Mutating an antibody Fv against a Clostridium acetyltransferase

The surface this antibody covers is a patch of short helices, loops and nearby strands on a GNAT superfamily N-acetyltransferase from Clostridium. It mixes acidic side chains with exposed aromatic and aliphatic ones, and both antibody chains reach it.

Target sequence: MFSMNEIQYEDLCYLKQKYDLEIELFLYEDISNINEVLYKDTPVGVFIFNKYLNGVLIDYFEIFKKERNKQLGRKFILKLIEDVKEDLKYGEKLIIYLTPLPEKIKFWQSCGFSRRPNDNSMLIYEYVSIKR

Starting design: VH: QVQLQQSDAELVKPGASVKISCKASGYSYTNKIMHWAKQKPEQGLEWIGYINLDDGDTKYNEKFKGKATLTADKSSSTAYMQLNSLTSEDSAVYFCKRAGPPHWGQGTTLTVSS VL: DIQMTQSPASLSVSVGETVTITCRASENVYLVAAWYQQKQGKSPQLLVYAANELMDGVPSRFSGSGSGTQYSLKINSLQSEDFGSYYCQHFLRNTRTFGGGTRLEIK

Here is the predicted structure of the unmutated complex.
Amino acid sequence: MFSMNEIQYEDLCYLKQKYDLEIELFLYEDISNINEVLYKDTPVGVFIFNKYLNGVLIDYFEIFKKERNKQLGRKFILKLIEDVKEDLKYGEKLIIYLTPLPEKIKFWQSCGFSRRPNDNSMLIYEYVSIKR
Amino acid sequence: QVQLQQSDAELVKPGASVKISCKASGYSYTNKIMHWAKQKPEQGLEWIGYINLDDGDTKYNEKFKGKATLTADKSSSTAYMQLNSLTSEDSAVYFCKRAGPPHWGQGTTLTVSS
Amino acid sequence: DIQMTQSPASLSVSVGETVTITCRASENVYLVAAWYQQKQGKSPQLLVYAANELMDGVPSRFSGSGSGTQYSLKINSLQSEDFGSYYCQHFLRNTRTFGGGTRLEIK
Repeated sequence: MFSMNEIQYEDLCYLKQKYDLEIELFLYEDISNINEVLYKDTPVGVFIFNKYLNGVLIDYFEIFKKERNKQLGRKFILKLIEDVKEDLKYGEKLIIYLTPLPEKIKFWQSCGFSRRPNDNSMLIYEYVSIKR
Repeated sequence: QVQLQQSDAELVKPGASVKISCKASGYSYTNKIMHWAKQKPEQGLEWIGYINLDDGDTKYNEKFKGKATLTADKSSSTAYMQLNSLTSEDSAVYFCKRAGPPHWGQGTTLTVSS
Repeated sequence: DIQMTQSPASLSVSVGETVTITCRASENVYLVAAWYQQKQGKSPQLLVYAANELMDGVPSRFSGSGSGTQYSLKINSLQSEDFGSYYCQHFLRNTRTFGGGTRLEIK
């Protein structure tokens, strides 16, 4: 259903032109782990994440304008989180951070992210596996 | 606002070494890459290399390997560039530029004179 | 290294004229190119990113275009504040090369 293909920065530039992405390309200069998101083998968005400190930072996520209002963004994030959780062994921890755009806070909260107690600028998802 | 403050101008003798600093302050970007560039009077810009302020990872333009050494102090968000075995060809303005933000440091003028 | 060959090296033009500066890469840079303006004694300022994305605050008389190995910066209806030096740059695969620059002088 959903899959990701890792792409290069120049592919992101091409996708920006092709799909009129909202991403400000200069902000992601020299970033790695850029991914094209596919749904049923069709490109539907971009997803950038990187390992940082004790967890994973979501640097950017965008569903193409023409694919919006189909719940694909939420479905993708929830599916990704559940797939990672199913692979965790007892006591293993999943931590995801992001700094949301103000207008996207509700979206991320609907995906299970919450404010950090000591840093209102970030949202965090934490999970520790309790599966036997 | 992101600000990049570079160290003061240097006047040094041939054969010496110099260390130029670039302190980042203000808005924090997720990308911690700091680039360095050289500009000789009435000439163009040359890219020297970059350093990742978090983990110290570096990459150099081949022309500057052995000439420049990039280091960083993560706790102070400061990048350093050491230039070795200075000659008159190293006299230039040196800029730092953090990946992402469009702003550059103010430049550090290095003069190598006998 | 990918070389960026910029032309012309200098121009002397009047206010109101249209100027085109070109940059040719020695190999495909896949839109991963930028244009900078530098005033005397100042740091470079980013005008255009990713070949054709105009930065906020840059007047609409500036535009970038190109693909593959050929990139251009166009300035319509030149203003007196547009004089200075212009540089193209590629930044493909985390490396950088600047063009030789174009000095734009106002008559």

Residues are numbered sequentially along each chain, with no antibody numbering scheme. The complexes are all models, and each binding outcome is a prediction drawn from them, with nothing measured.

At the start, the heavy chain lies mainly against the loop holding target E29 and D30, while the light chain covers target Y9, E10, K16, L25 and F26 and also reaches that loop. Each trial is made from, and compared with, the best design so far.

1. Heavy G100W sends computed binding sharply down. This CDR-H3 glycine hydrogen bonds to target E29 through its backbone, and with tryptophan there the model finds no reliable way to dock the antibody. A backbone that comes so close probably leaves little room for an indole, or needs glycine's flexibility. The starting design stays.

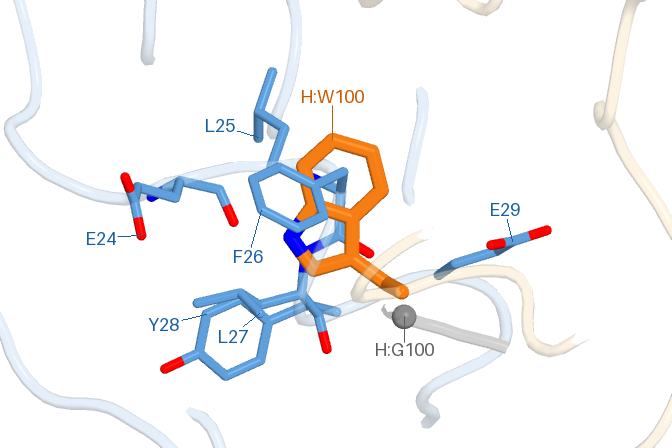
Heavy G100W laid onto the earlier design's pose near target E24 through E29, with the old side chain gray, the new one orange and target residues blue. The close-ups each come from a single predicted structure, whose polar contacts are dashed; only those that persist from model to model count as bonds in the text.

2. With light Y49R/M55V, computed binding falls steeply. Light Y49, a framework residue, hydrogen bonds to target Y9 and rests against L25, F26 and E29, while light M55 in CDR-L2 also covers F26. The variant has no trustworthy pose to inspect. Swapping a ring for a charge and shortening the methionine plausibly spoils this hydrophobic patch, though either could be responsible. Neither is kept.

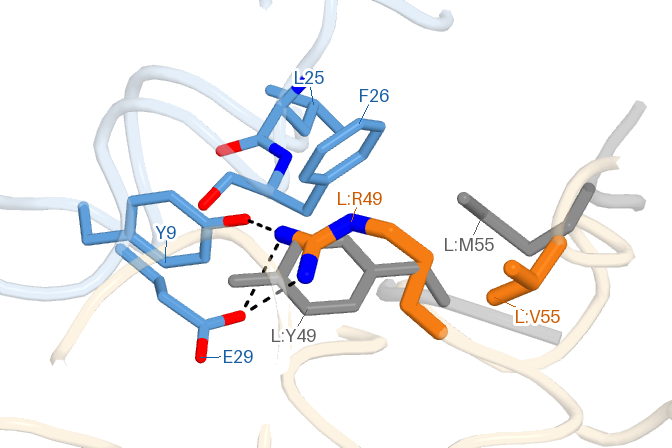
Light Y49R/M55V with target Y9, L25, F26 and E29.

3. Heavy P102K with light Y30F leaves computed binding about level. The CDR-H3 lysine gives up the proline's contact with target F26, but neighboring heavy P101 takes up that ring. In CDR-L1, phenylalanine meets target E10 as tyrosine does, suggesting the hydroxyl is dispensable. Heavy Y29 gains contact with target Y52 and L57, and light E53 loses its packing against target K16. These shifts may cancel, and the starting design stays.

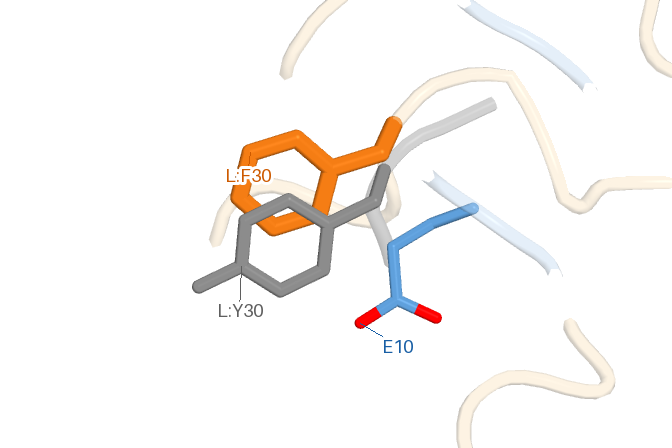
Light Y30F beside target E10.

4. Computed binding goes up with heavy T30P and light N94K. In CDR-H1, the threonine touches target L57 and hydrogen bonds to D59; proline instead sits against target I31 and D59. The CDR-L3 lysine keeps the asparagine's contact with target D30 and brings positive charge to an acidic loop, which may help. Heavy N31 also gains a hydrogen bond to the target D30 backbone, and light Y49 one to target E29. The credit cannot be divided, and both mutations enter the best design so far.

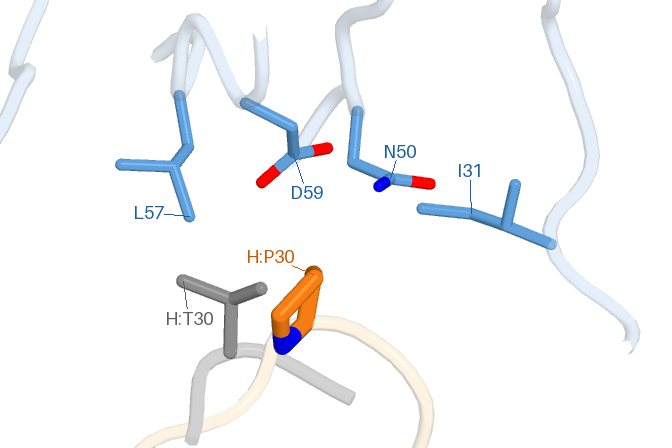
Heavy T30P among target I31, N50, L57 and D59.

5. Heavy I33V with light Y49P brings a large drop in computed binding. The CDR-H1 valine sits more closely against target D30 than the isoleucine, which only grazes it at this stage. Proline at light 49 keeps target F26 but loses L25 and the hydrogen bond to E29, and heavy N31 lets go of target D30. Losing the tyrosine seems the likelier cause, in line with trial 2, but neither trial changes it alone. Both mutations are discarded.

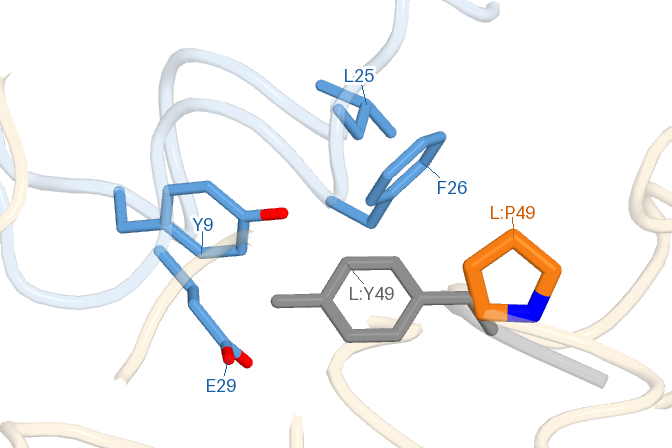
Light Y49P with target Y9, L25, F26 and E29.

6. Heavy P101F raises computed binding. Proline and phenylalanine alike only brush target F26 from this CDR-H3 position, so direct contact does not explain the gain. Nearby, light L46 now meets target F26, heavy I33 settles against target D30, and heavy N31 moves its hydrogen bond from the target D30 backbone to that of L27, which heavy Y29 leaves. The ring may work indirectly, by adjusting how the loops sit. It is carried forward.

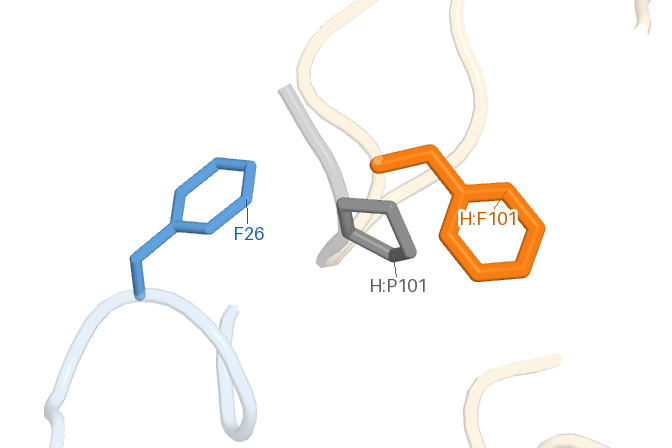
Heavy P101F near target F26.

7. For heavy A99R/G100F, computed binding goes far down. The small CDR-H3 alanine fits against target E29 and D30, next to the glycine's backbone bond to E29. After both are enlarged, no dependable pose emerges. Arginine might look suited to two carboxylates, but this pair probably exceeds the space available. Since bulk at heavy 100 is harmful by itself in trial 1, the arginine's share is unknown. The pair is dropped.

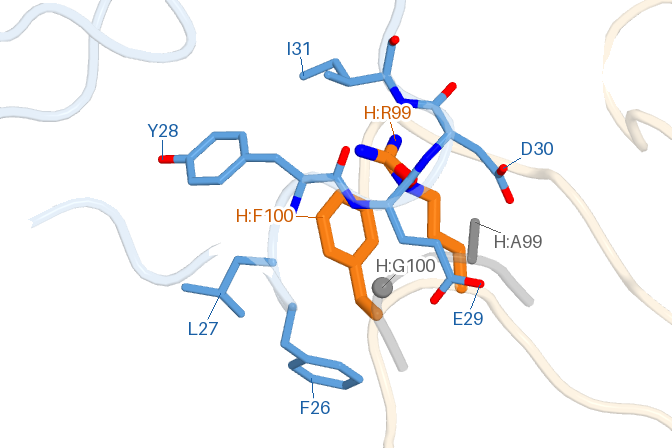
Heavy A99R/G100F beside target F26 through I31.

8. Heavy G100R with light E53P lowers computed binding sharply. The arginine retains the backbone bond to target E29, adds a hydrogen bond to the L27 backbone and lies along L27, Y28 and E29. However, heavy P30 loses target I31 and D59, and heavy N31 loses L27, as though the arginine displaces CDR-H1. In CDR-L2, proline removes the glutamate's salt bridge to target K16 and its contact with L25. Either mutation could account for the drop, and neither stays.

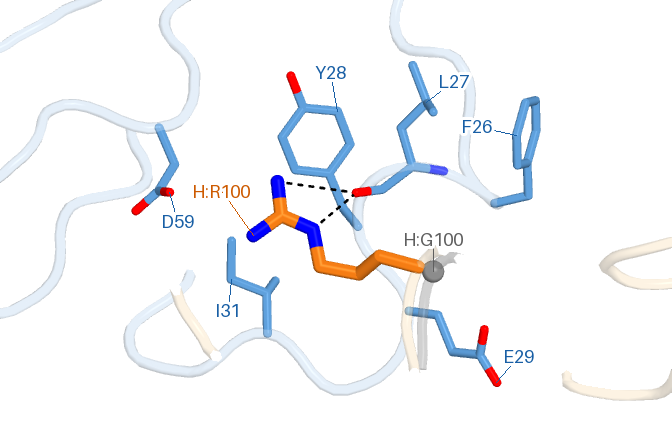
Heavy G100R with target F26, L27, Y28, E29, I31 and D59.

9. Heavy S28T/P30T moves computed binding up. Neither serine nor threonine at heavy 28 has a lasting target contact. Restoring threonine at heavy 30 trades the proline's contacts with target I31 and D59 for packing against Y28 and a renewed hydrogen bond to D59. A hydroxyl suits that carboxylate, although an indirect effect of heavy T28 is possible. This also cautions against crediting the proline in trial 4. Both threonines join the best design so far.

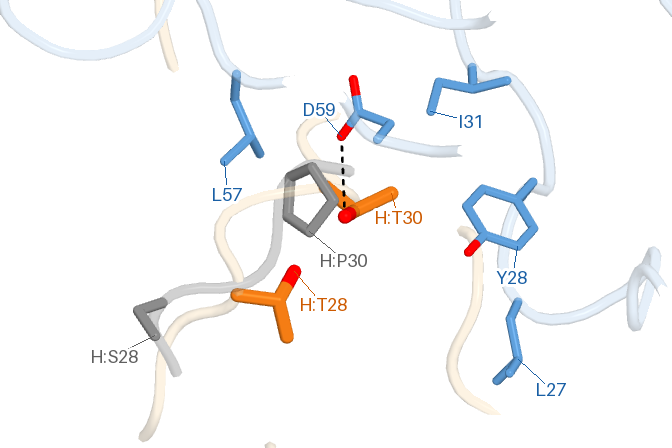
Heavy S28T/P30T with target L27, Y28, I31, L57 and D59.

10. Computed binding hardly moves with light Y30R/F91Y. The arginine keeps the contact with target E10 and adds a salt bridge to D11. The CDR-L3 tyrosine still leans on target Y9, now hydrogen bonding to it and reaching E29. Heavy CDR-H1 gains some packing too, but light Y49 loses its bond to target Y9 and its contact with E29, and light L46 leaves target F26. The new tyrosine may simply take over its neighbor's partners. The pair is not adopted.

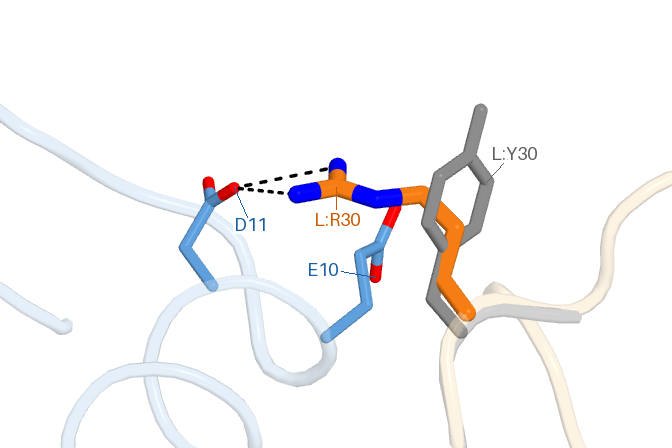
Light Y30R beside target E10 and D11.

11. Light L31N makes no real difference to computed binding. The CDR-L1 leucine touches target C13 and Q17, whereas asparagine only skims Q17. That this costs so little suggests the contact is peripheral. The leucine stays.

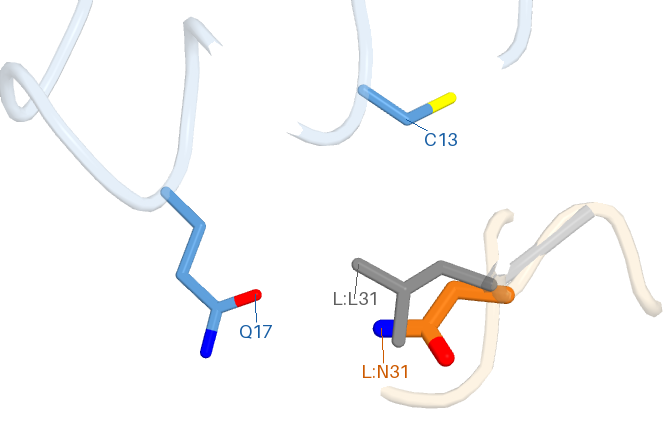
Light L31N near target C13 and Q17.

12. After heavy P102F, computed binding is essentially unchanged. Despite its size, phenylalanine makes less contact with target F26 than proline, and light Y49 loses its hydrogen bond to target Y9. Together with the lysine in trial 3, this points to a tolerant position. The proline is retained.

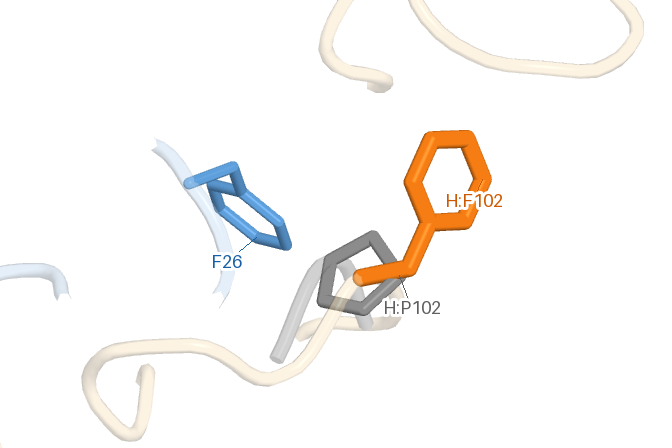
Heavy P102F near target F26.

13. Heavy I33N/G100N takes computed binding down. Asparagine at heavy 33 keeps the contact with target D30 and adds a hydrogen bond. At heavy 100, it preserves the backbone bond to target E29 and bonds to the L27 backbone. Heavy N31 shifts from target L27 to D30, and heavy T30 loses target Y28 and D59. As in trial 8, a side chain at heavy 100 may be displacing CDR-H1, though the two mutations are not separated. Neither is kept.

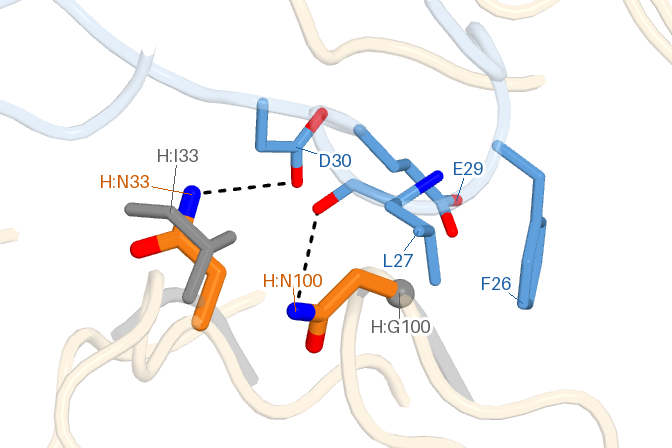
Heavy I33N/G100N with target F26, L27, E29 and D30.

14. With heavy Y29D and light Y30W, computed binding declines. The CDR-H1 tyrosine rests against target Y52 and M122, while aspartate only grazes target Y52, L57 and Y97. Tryptophan at light 30 still meets target E10, and light V32 gains contact with target Y9. Given the tolerance of light 30 in trials 3 and 10, replacing a packed ring with a small acid is the likelier cause, though this is an inference. Both are left out.

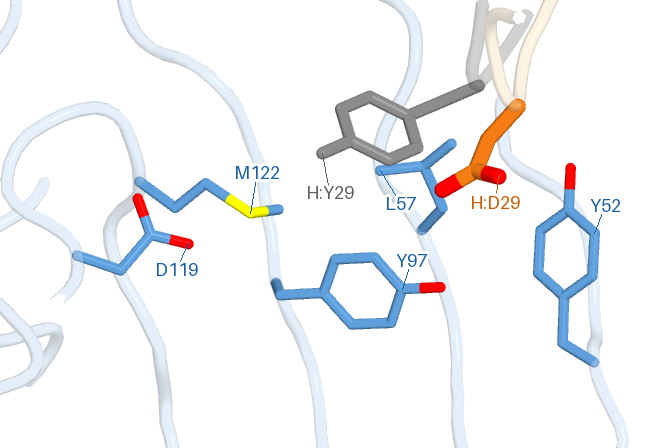
Heavy Y29D with target Y52, L57, Y97, D119 and M122.

The best design overall comes from trial 9. It carries heavy S28T/P101F and light N94K, with heavy T30 back as it began. Its computed binding is far above the starting design's, and its interface is modeled with confidence.

Final design: VH: QVQLQQSDAELVKPGASVKISCKASGYTYTNKIMHWAKQKPEQGLEWIGYINLDDGDTKYNEKFKGKATLTADKSSSTAYMQLNSLTSEDSAVYFCKRAGFPHWGQGTTLTVSS VL: DIQMTQSPASLSVSVGETVTITCRASENVYLVAAWYQQKQGKSPQLLVYAANELMDGVPSRFSGSGSGTQYSLKINSLQSEDFGSYYCQHFLRKTRTFGGGTRLEIK

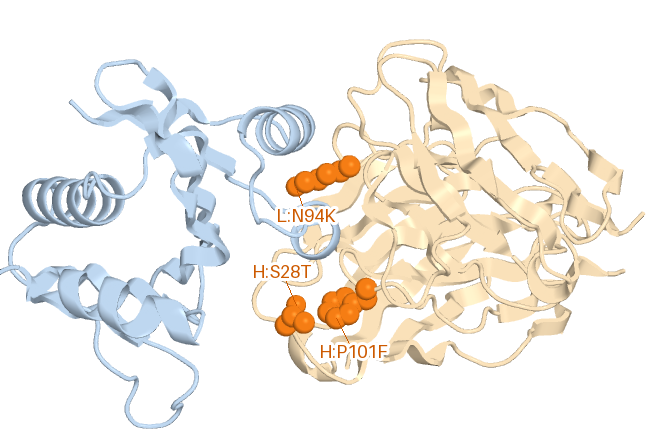
The whole final complex, with the target pale blue, the binder pale orange and side chains that differ from the start as orange spheres.

The predictions favor a binder that surrounds target E29 and D30 with positive charge and hydrogen bond donors while keeping the closest positions small. Heavy K97 and light R96 supply salt bridges, heavy H35 bonds to target D30, and light K94 touches it while bonding to target S32. Heavy A99 and G100 fit snugly, and every variant replacing that glycine has lower computed binding.

Around this center, the models favor tyrosine at light 49 and nonpolar side chains at light 46 and 55 over target L25 and F26. They also favor phenylalanine at heavy 101 and, less certainly, a hydroxyl at heavy 30 for target D59, a ring at heavy 29 for target Y52 and M122, and an acid at light 53 for target K16. Light 30, light 31 and heavy 102 look tolerant. The predictions argue against crowding heavy 100, stripping the aromatic contacts, or adding hydrogen bonds that displace existing ones.